Q: The target is the transcriptional antiterminator Rof from a Gammaproteobacteria bacterium.

Target sequence: MGSEYESIDCSTYSEYELAIIWRQRLRLRWRDEDDLDHLEIVRPMDLETLRGEEFLIAQTASKERLRVRLDHILQAITLPEEAPENHSERHQ

Starting binder: NVSEFRYLVARIKYLLRNIFYEKDPEEAMAEIKELLKELLDAIQKMIEEGKVSFEDIKEYLSLRYEFRQLQLYYEKNYRKRRRKR

Backbone model:
Amino acid sequence: MGSEYESIDCSTYSEYELAIIWRQRLRLRWRDEDDLDHLEIVRPMDLETLRGEEFLIAQTASKERLRVRLDHILQAITLPEEAPENHSERHQ
Amino acid sequence: NVSEFRYLVARIKYLLRNIFYEKDPEEAMAEIKELLKELLDAIQKMIEEGKVSFEDIKEYLSLRYEFRQLQLYYEKNYRKRRRKR
């Protein structure tokens, strides 16, 4: 018995869309099919719908293709483009 | 680029507005999907060229939202009814 897909809220979906169009990186935590947690910095490429389930298609730092069902994502934080370390305000 | 973006937006809007009148909604959805891939490429190029506006972003997201709702509805109602496997 696989888990039934639960669609994610529209605001979170829109954040993935924005990361894709701006080619931003995500700090992504997800649970794979073997119930193992992963944490990687990825570059999202697409959102795919197949048989009523939605997936994030992303590229890892090692240039591997990642495909994760959206409801298996535990955390996604959009990272700013590589800006100077610390603050854009120039305080350290 | 910008003219390609505007054409694609207009085409996708037309298909979305007429989806419920289509004799073959599966074909129409496949076309919208392909056009949205082209639209993504177009808006990314506009960003690279510094020619994107806030209104362009909003319009893109609006079309993606509408299509997402259609895909979720269609995948649960049409594709399950039509699948033979």

A: All the structures and effects on binding discussed here are computed predictions, not laboratory measurements.

Q: With the starting binder as the reference, what comes of swapping its glutamine 44 to tryptophan, isoleucine 47 to alanine and glutamate 48 to serine?

A: The design ranks far worse. In binder helix 2, Trp44 trades hydrogen bonds with the target's Ile20 backbone and Arg23 for bonding to the Ile21 backbone. Ala47 loses isoleucine's packing against target Ile21 and Trp22, and Ser48 drops the salt bridge to Arg23. These losses cannot be weighed separately.

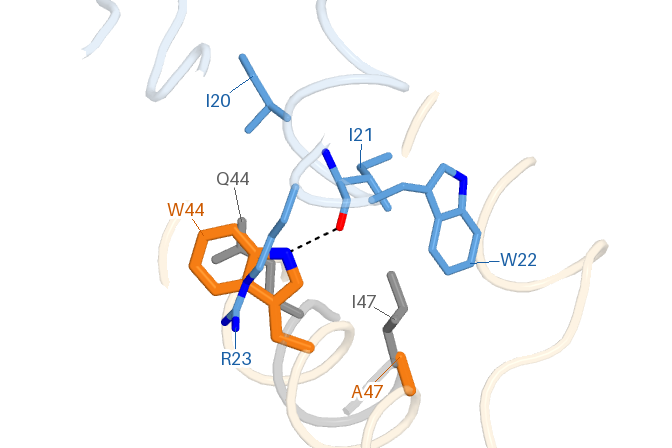
Glutamine 44 to tryptophan and isoleucine 47 to alanine, with old side chains gray, new ones orange and target Ile20 through Arg23 blue. The close-ups each come from a single predicted structure, whose polar contacts are dashed; some don't hold up in repeat predictions, and the text doesn't count them.

Q: What about tyrosine 65 to leucine with glutamate 75 to aspartate?

A: This ranks better and becomes the reference. In helix 3, Leu65 rests against target Cys10 as tyrosine did, while the shorter Asp75 keeps target Gly52 but loses the hydrogen bond to Arg51's backbone. The contacts don't explain the gain.

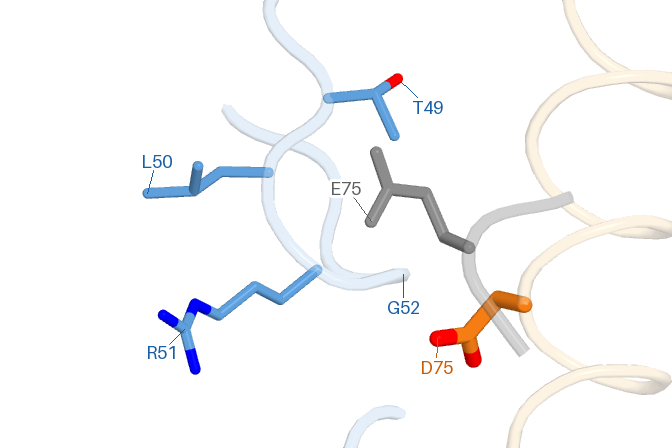
Glutamate 75 to aspartate, beside target Arg51 and Gly52.

Q: And leucine 65 to phenylalanine with aspartate 75 to proline?

A: It scores about level, so the reference stays. Phe65 only grazes target Cys10 and Pro75 lets go of Gly52, while binder Leu61 gains target Glu17. Neither weakened contact seems essential.

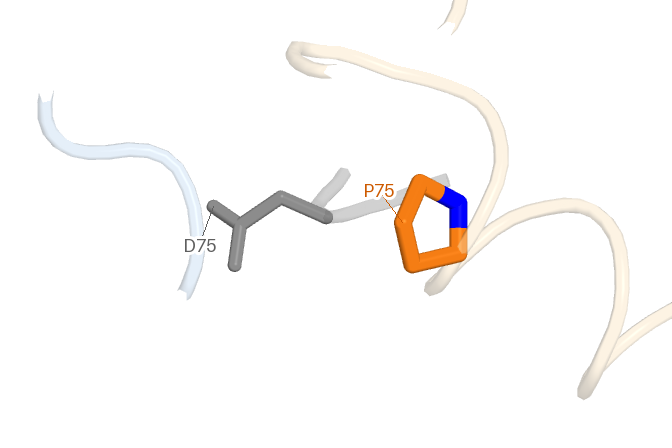
Aspartate 75 to proline, with the old binder overlaid on the new pose and no target residue close enough to draw.

Q: How do glutamine 44 to glutamate, isoleucine 57 to tyrosine and leucine 72 to arginine fare?

A: They score far below the reference, and the binder sits differently. Glu44 leaves target Ile20, Ile21 and Arg23 to pair with Arg29. Tyr57 moves from target Trp22 to Leu39, and Arg72 from Glu54 to Asp34. The new charges find partners, but apparently in a poorer arrangement.

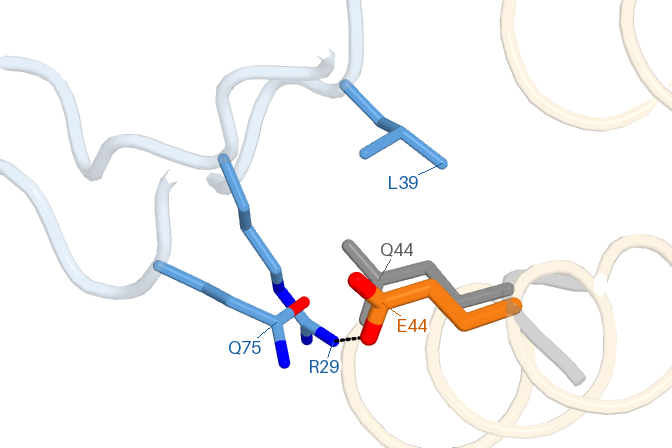
Glutamine 44 to glutamate near target Arg29 and Leu39, with the old binder overlaid on the new pose.

Q: What follows from leucine 40 to glutamate, arginine 64 to alanine and arginine 68 to tryptophan?

A: The design ranks far worse and has no reliable placement. In the reference, Leu40 covers target Ile20 and Ile21, while Arg64 and Arg68 form salt bridges with target Glu17 and Glu54. Removing the positive charges facing those acids plausibly contributes.

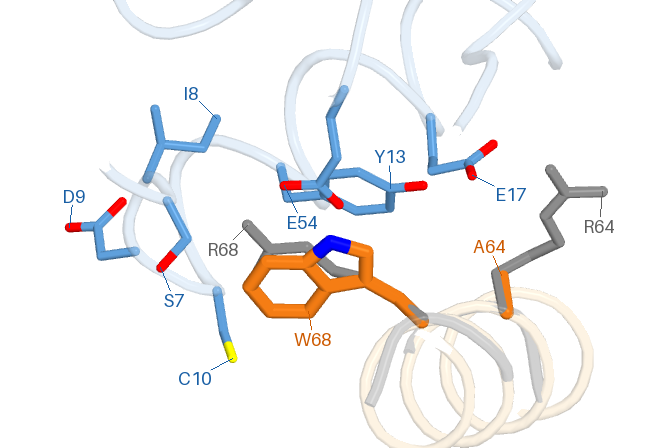
Arginine 68 to tryptophan and arginine 64 to alanine, overlaid on the earlier pose near target Tyr13, Glu17 and Glu54.

Q: Suppose the swaps are leucine 65 to valine and aspartate 75 to glutamate?

A: That scores below the reference. Val65 still meets target Cys10, and Glu75 touches Arg51 as well as Gly52, so no lost contact accounts for it. Valine's branched side chain may suit the helix poorly, or restoring glutamate may undo the earlier gain.

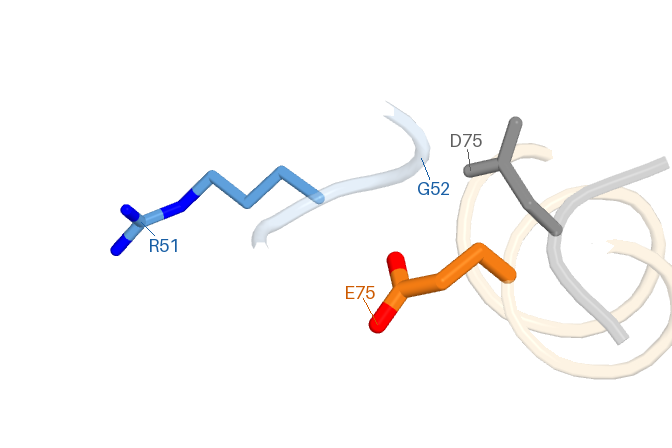
Aspartate 75 to glutamate, beside target Arg51 and Gly52.

Q: What of glutamine 44 to methionine, leucine 65 to glycine and glutamine 71 to asparagine?

A: Together they rank far worse. Met44 lies against target Ile21 and Arg23 without glutamine's hydrogen bonds, and binder Leu40 slips off target Ile20. Gly65 gives up target Cys10 and may loosen the helix. Asn71 preserves the hydrogen bond to target Thr49, making it a less likely cause.

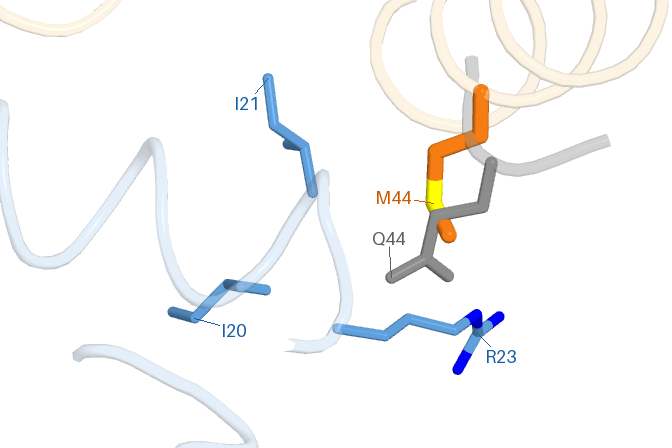
Glutamine 44 to methionine, with target Ile20, Ile21 and Arg23.

Q: And isoleucine 57 to tyrosine, arginine 64 to tyrosine and leucine 65 to asparagine?

A: This design falls far below the reference, with its position on the target uncertain. The old side chains met target Trp22, Glu17 and Cys10 respectively. Tyrosine cannot replace arginine's charge opposite Glu17, which is one possible reason.

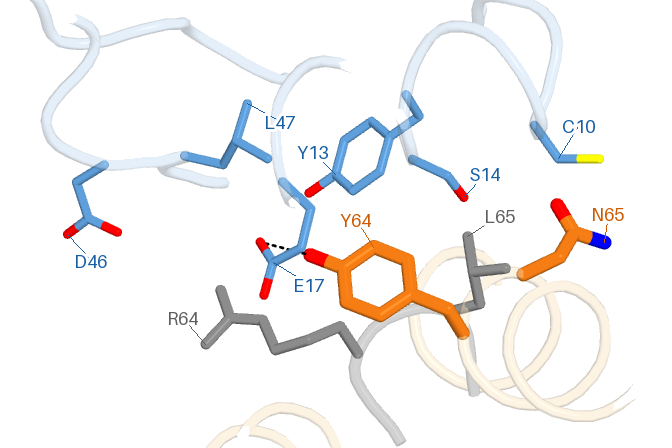
Arginine 64 to tyrosine and leucine 65 to asparagine, with target Cys10, Tyr13 and Glu17.

Q: How about leucine 40 to tyrosine, isoleucine 47 to aspartate and leucine 61 to phenylalanine?

A: It ranks far worse, and no dependable pose emerges. The original residues cover the target's hydrophobic Leu18, Ile20, Ile21 and Trp22. Aspartate would be costly to bury there, and the larger rings may crowd the fit.

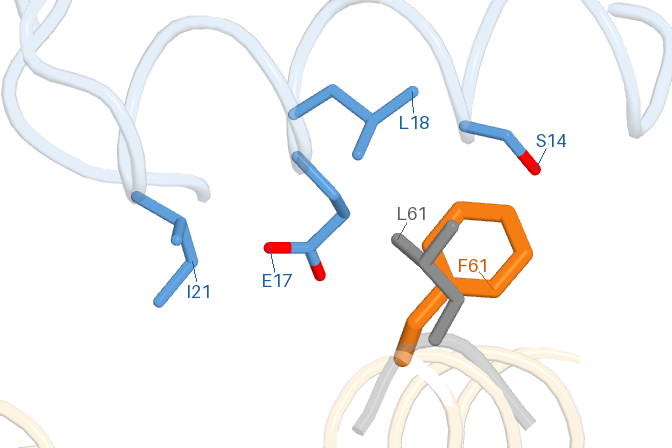
Leucine 61 to phenylalanine, near target Ser14, Glu17, Leu18 and Ile21.

Q: What happens with glutamate 48 to proline, valine 52 to isoleucine and leucine 65 to lysine?

A: The ranking hardly moves, and the reference stands. Pro48 loses the salt bridge to target Arg23, loop residue Ile52 loses a faint touch on Trp22, and Lys65 still reaches Cys10. That bridge looks dispensable, though new packing by binder Ile57 and Leu61 may compensate.

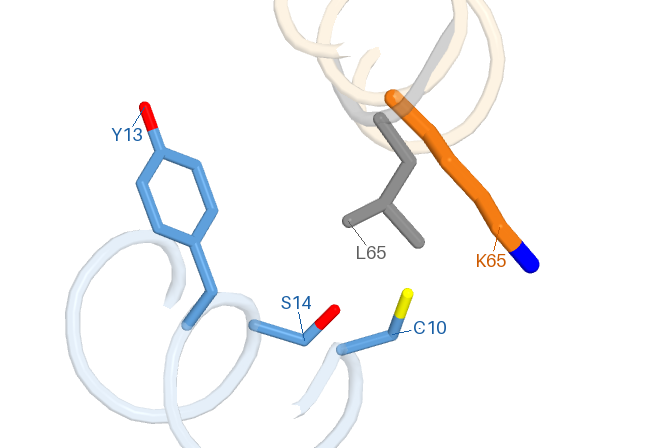
Leucine 65 to lysine, near target Cys10, Tyr13 and Ser14.

Q: And leucine 61 to proline with arginine 64 to glutamate?

A: The pair scores far below the reference, leaving the binder without a trustworthy placement. Proline replaces the leucine against target Leu18 and probably distorts helix 3. Glu64 would put a negative charge opposite target Glu17, where arginine formed a salt bridge.

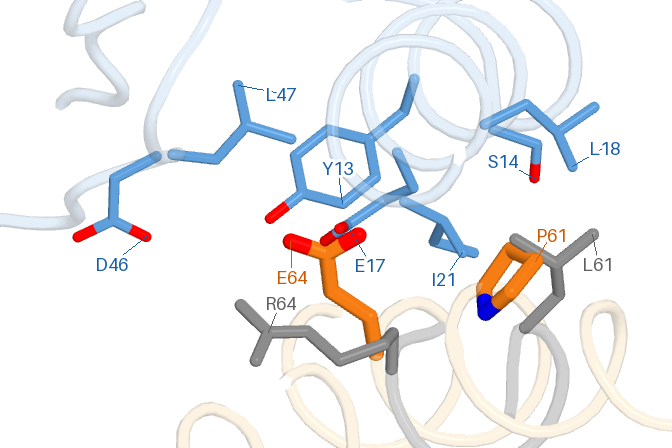
Arginine 64 to glutamate and leucine 61 to proline, overlaid on the earlier pose near target Glu17 and Leu18.

Q: Where do glutamate 48 to tyrosine, leucine 65 to valine and arginine 68 to proline land?

A: Far below the reference. Arg68 bonded to the target's Ile8 backbone, lay against Tyr13 and paired with Glu54, whereas proline merely brushes that area and may bend the helix. Binder Gln71 also loses its hydrogen bond to target Thr49. Tyr48 abandons target Arg23, while Val65 keeps Cys10.

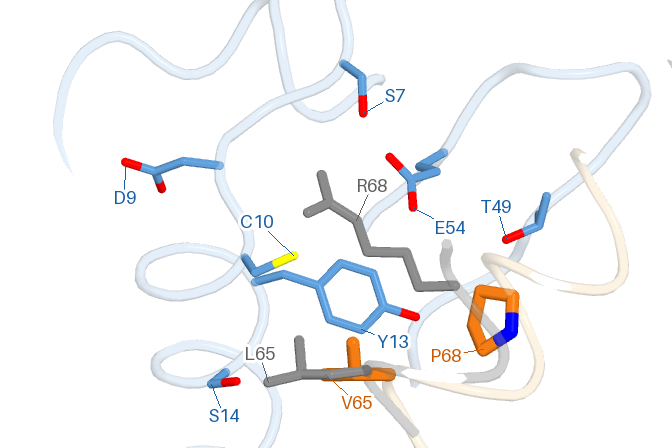
Arginine 68 to proline and leucine 65 to valine, with target Cys10, Tyr13, Thr49 and Glu54.

Q: What about isoleucine 57 to glutamate, arginine 68 to phenylalanine and glutamine 71 to leucine?

A: This ranks far worse, and its pose is unresolved. Phe68 and Leu71 lack the polar groups that engaged target Ile8, Glu54 and Thr49, while Glu57 brings charge to where isoleucine met Trp22. Any of these mismatches could matter.

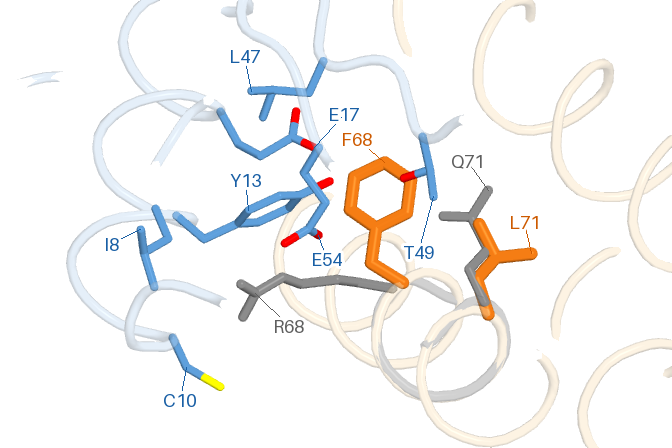
Arginine 68 to phenylalanine and glutamine 71 to leucine, overlaid on the earlier pose near target Ile8, Thr49 and Glu54.

Q: And glutamine 44 to tyrosine with arginine 64 to histidine?

A: The design scores far below the reference. Tyr44 keeps target Ile21 but loses the hydrogen bonds to Ile20 and Arg23. His64, shorter and mostly neutral, bonds to target Tyr13 instead of pairing with Glu17. Binder Tyr60 picks up Glu17, apparently without making up the difference.

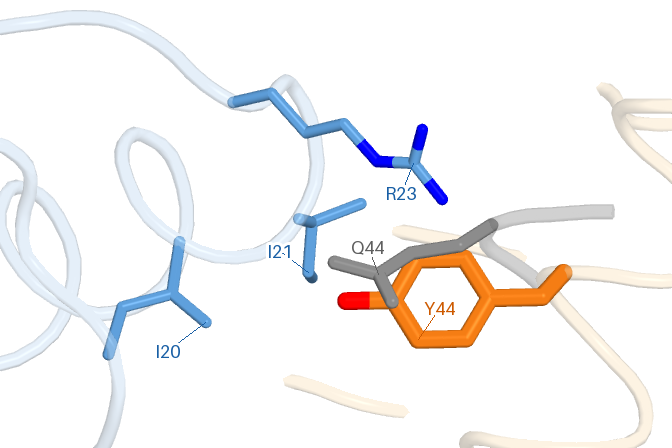
Glutamine 44 to tyrosine, with target Ile20, Ile21 and Arg23.

Q: How do serine 3 to methionine, leucine 40 to lysine and glutamine 71 to lysine fare?

A: They rank better, giving a new reference. Lys40 leaves target Ile20 and Ile21 for a salt bridge with Asp46 and a hydrogen bond to the Met45 backbone. Lys71 stays against target Thr49 without the hydrogen bond, and position 3 makes no lasting contact either way. Lys40's reach to the target strand is a plausible cause, but no design isolates it.

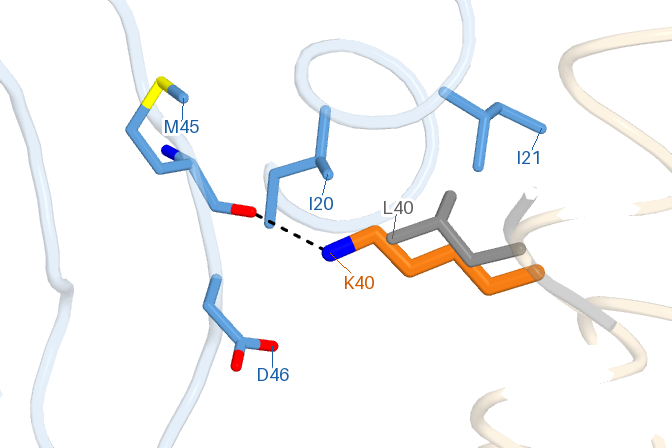
Leucine 40 to lysine, with target Ile20, Ile21, Met45 and Asp46.

Q: What comes of arginine 64 to phenylalanine and arginine 68 to serine?

A: That ranks far worse. Phe64 lies against target Tyr13, Glu17 and Leu47, and Ser68 touches Tyr13, but the salt bridges to Glu17 and Glu54 vanish. Binder Lys40 also loses its new partners. Packing alone seems a poor substitute for charge pairing here.

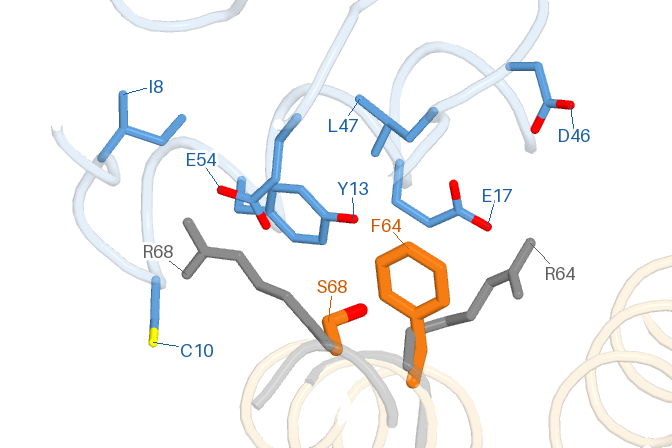
Arginine 68 to serine and arginine 64 to phenylalanine, with target Tyr13, Glu17, Leu47 and Glu54.

Q: And methionine 3 to phenylalanine with leucine 65 to methionine?

A: It roughly ties with the reference and is not kept. Phe3, in helix 1, still has no steady partner. Met65 adds target Tyr13 to its Cys10 contact, while binder Leu61 loses target Ser14.

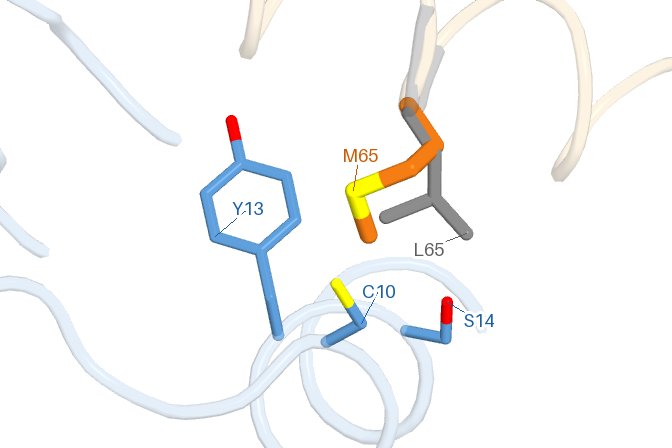
Leucine 65 to methionine, near target Cys10, Tyr13 and Ser14.

Q: What of isoleucine 57 to valine and aspartate 75 to tyrosine?

A: The design ranks about the same, so the reference holds. Ile57 only skims the target by now, and Val57 just brushes Leu18. In this reference Asp75 bonds to the backbones of target Arg51 and Gly52. Tyr75 keeps the Arg51 bond and touches both, suggesting the charge is unnecessary.

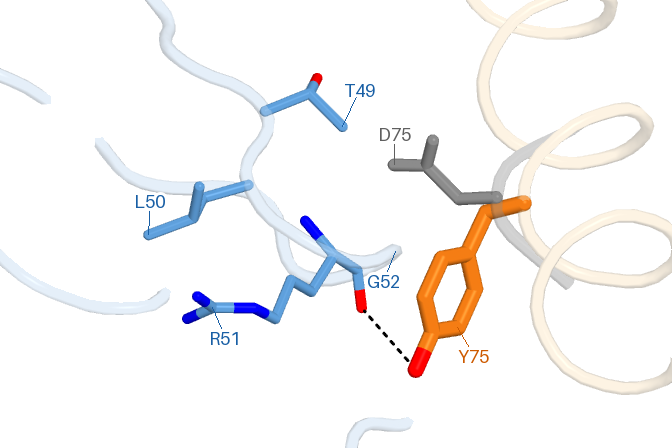
Aspartate 75 to tyrosine, beside target Arg51 and Gly52.

Q: Which design is best overall?

A: The one carrying serine 3 to methionine, leucine 40 to lysine, tyrosine 65 to leucine, glutamine 71 to lysine and glutamate 75 to aspartate. It scores above the start, and its interface is confidently predicted.

Its sequence: NVMEFRYLVARIKYLLRNIFYEKDPEEAMAEIKELLKELKDAIQKMIEEGKVSFEDIKEYLSLRLEFRQLKLYYDKNYRKRRRKR

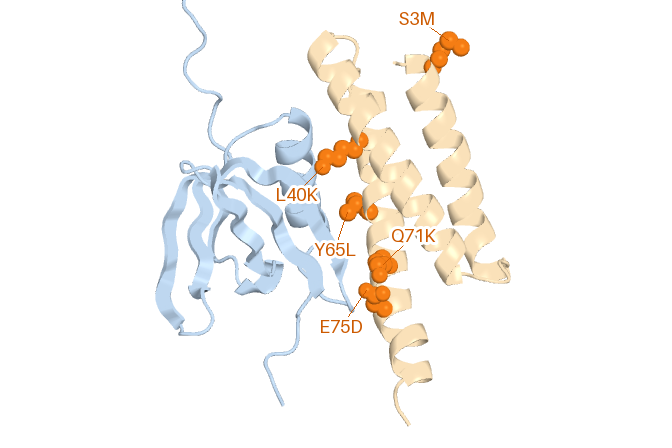
The final complex, with the target pale blue, the binder pale orange and side chains that differ from the start as orange spheres.

Q: So what does this target want from a binder?

A: The predictions favor arginines at binder positions 64 and 68, facing target Glu17 and Glu54, and glutamine at 44, bonding to the target's Ile20 backbone. Every design replacing one of these ranks far worse, though always alongside other swaps. They also favor hydrophobic cover from binder Ile43, Ile47, Tyr60 and Leu61 over target Leu18, Ile21 and Trp22, with Lys40 reaching target Asp46 nearby.

Binder positions 3, 48 and 75 look more forgiving, although glutamate at 75 appears in lower-ranking designs. Position 65 accepts leucine, methionine, phenylalanine or lysine. For predicted binding, the things to avoid are losing the arginines' charge, placing acids against the hydrophobic patch, and putting proline or glycine in the middle of helix 3.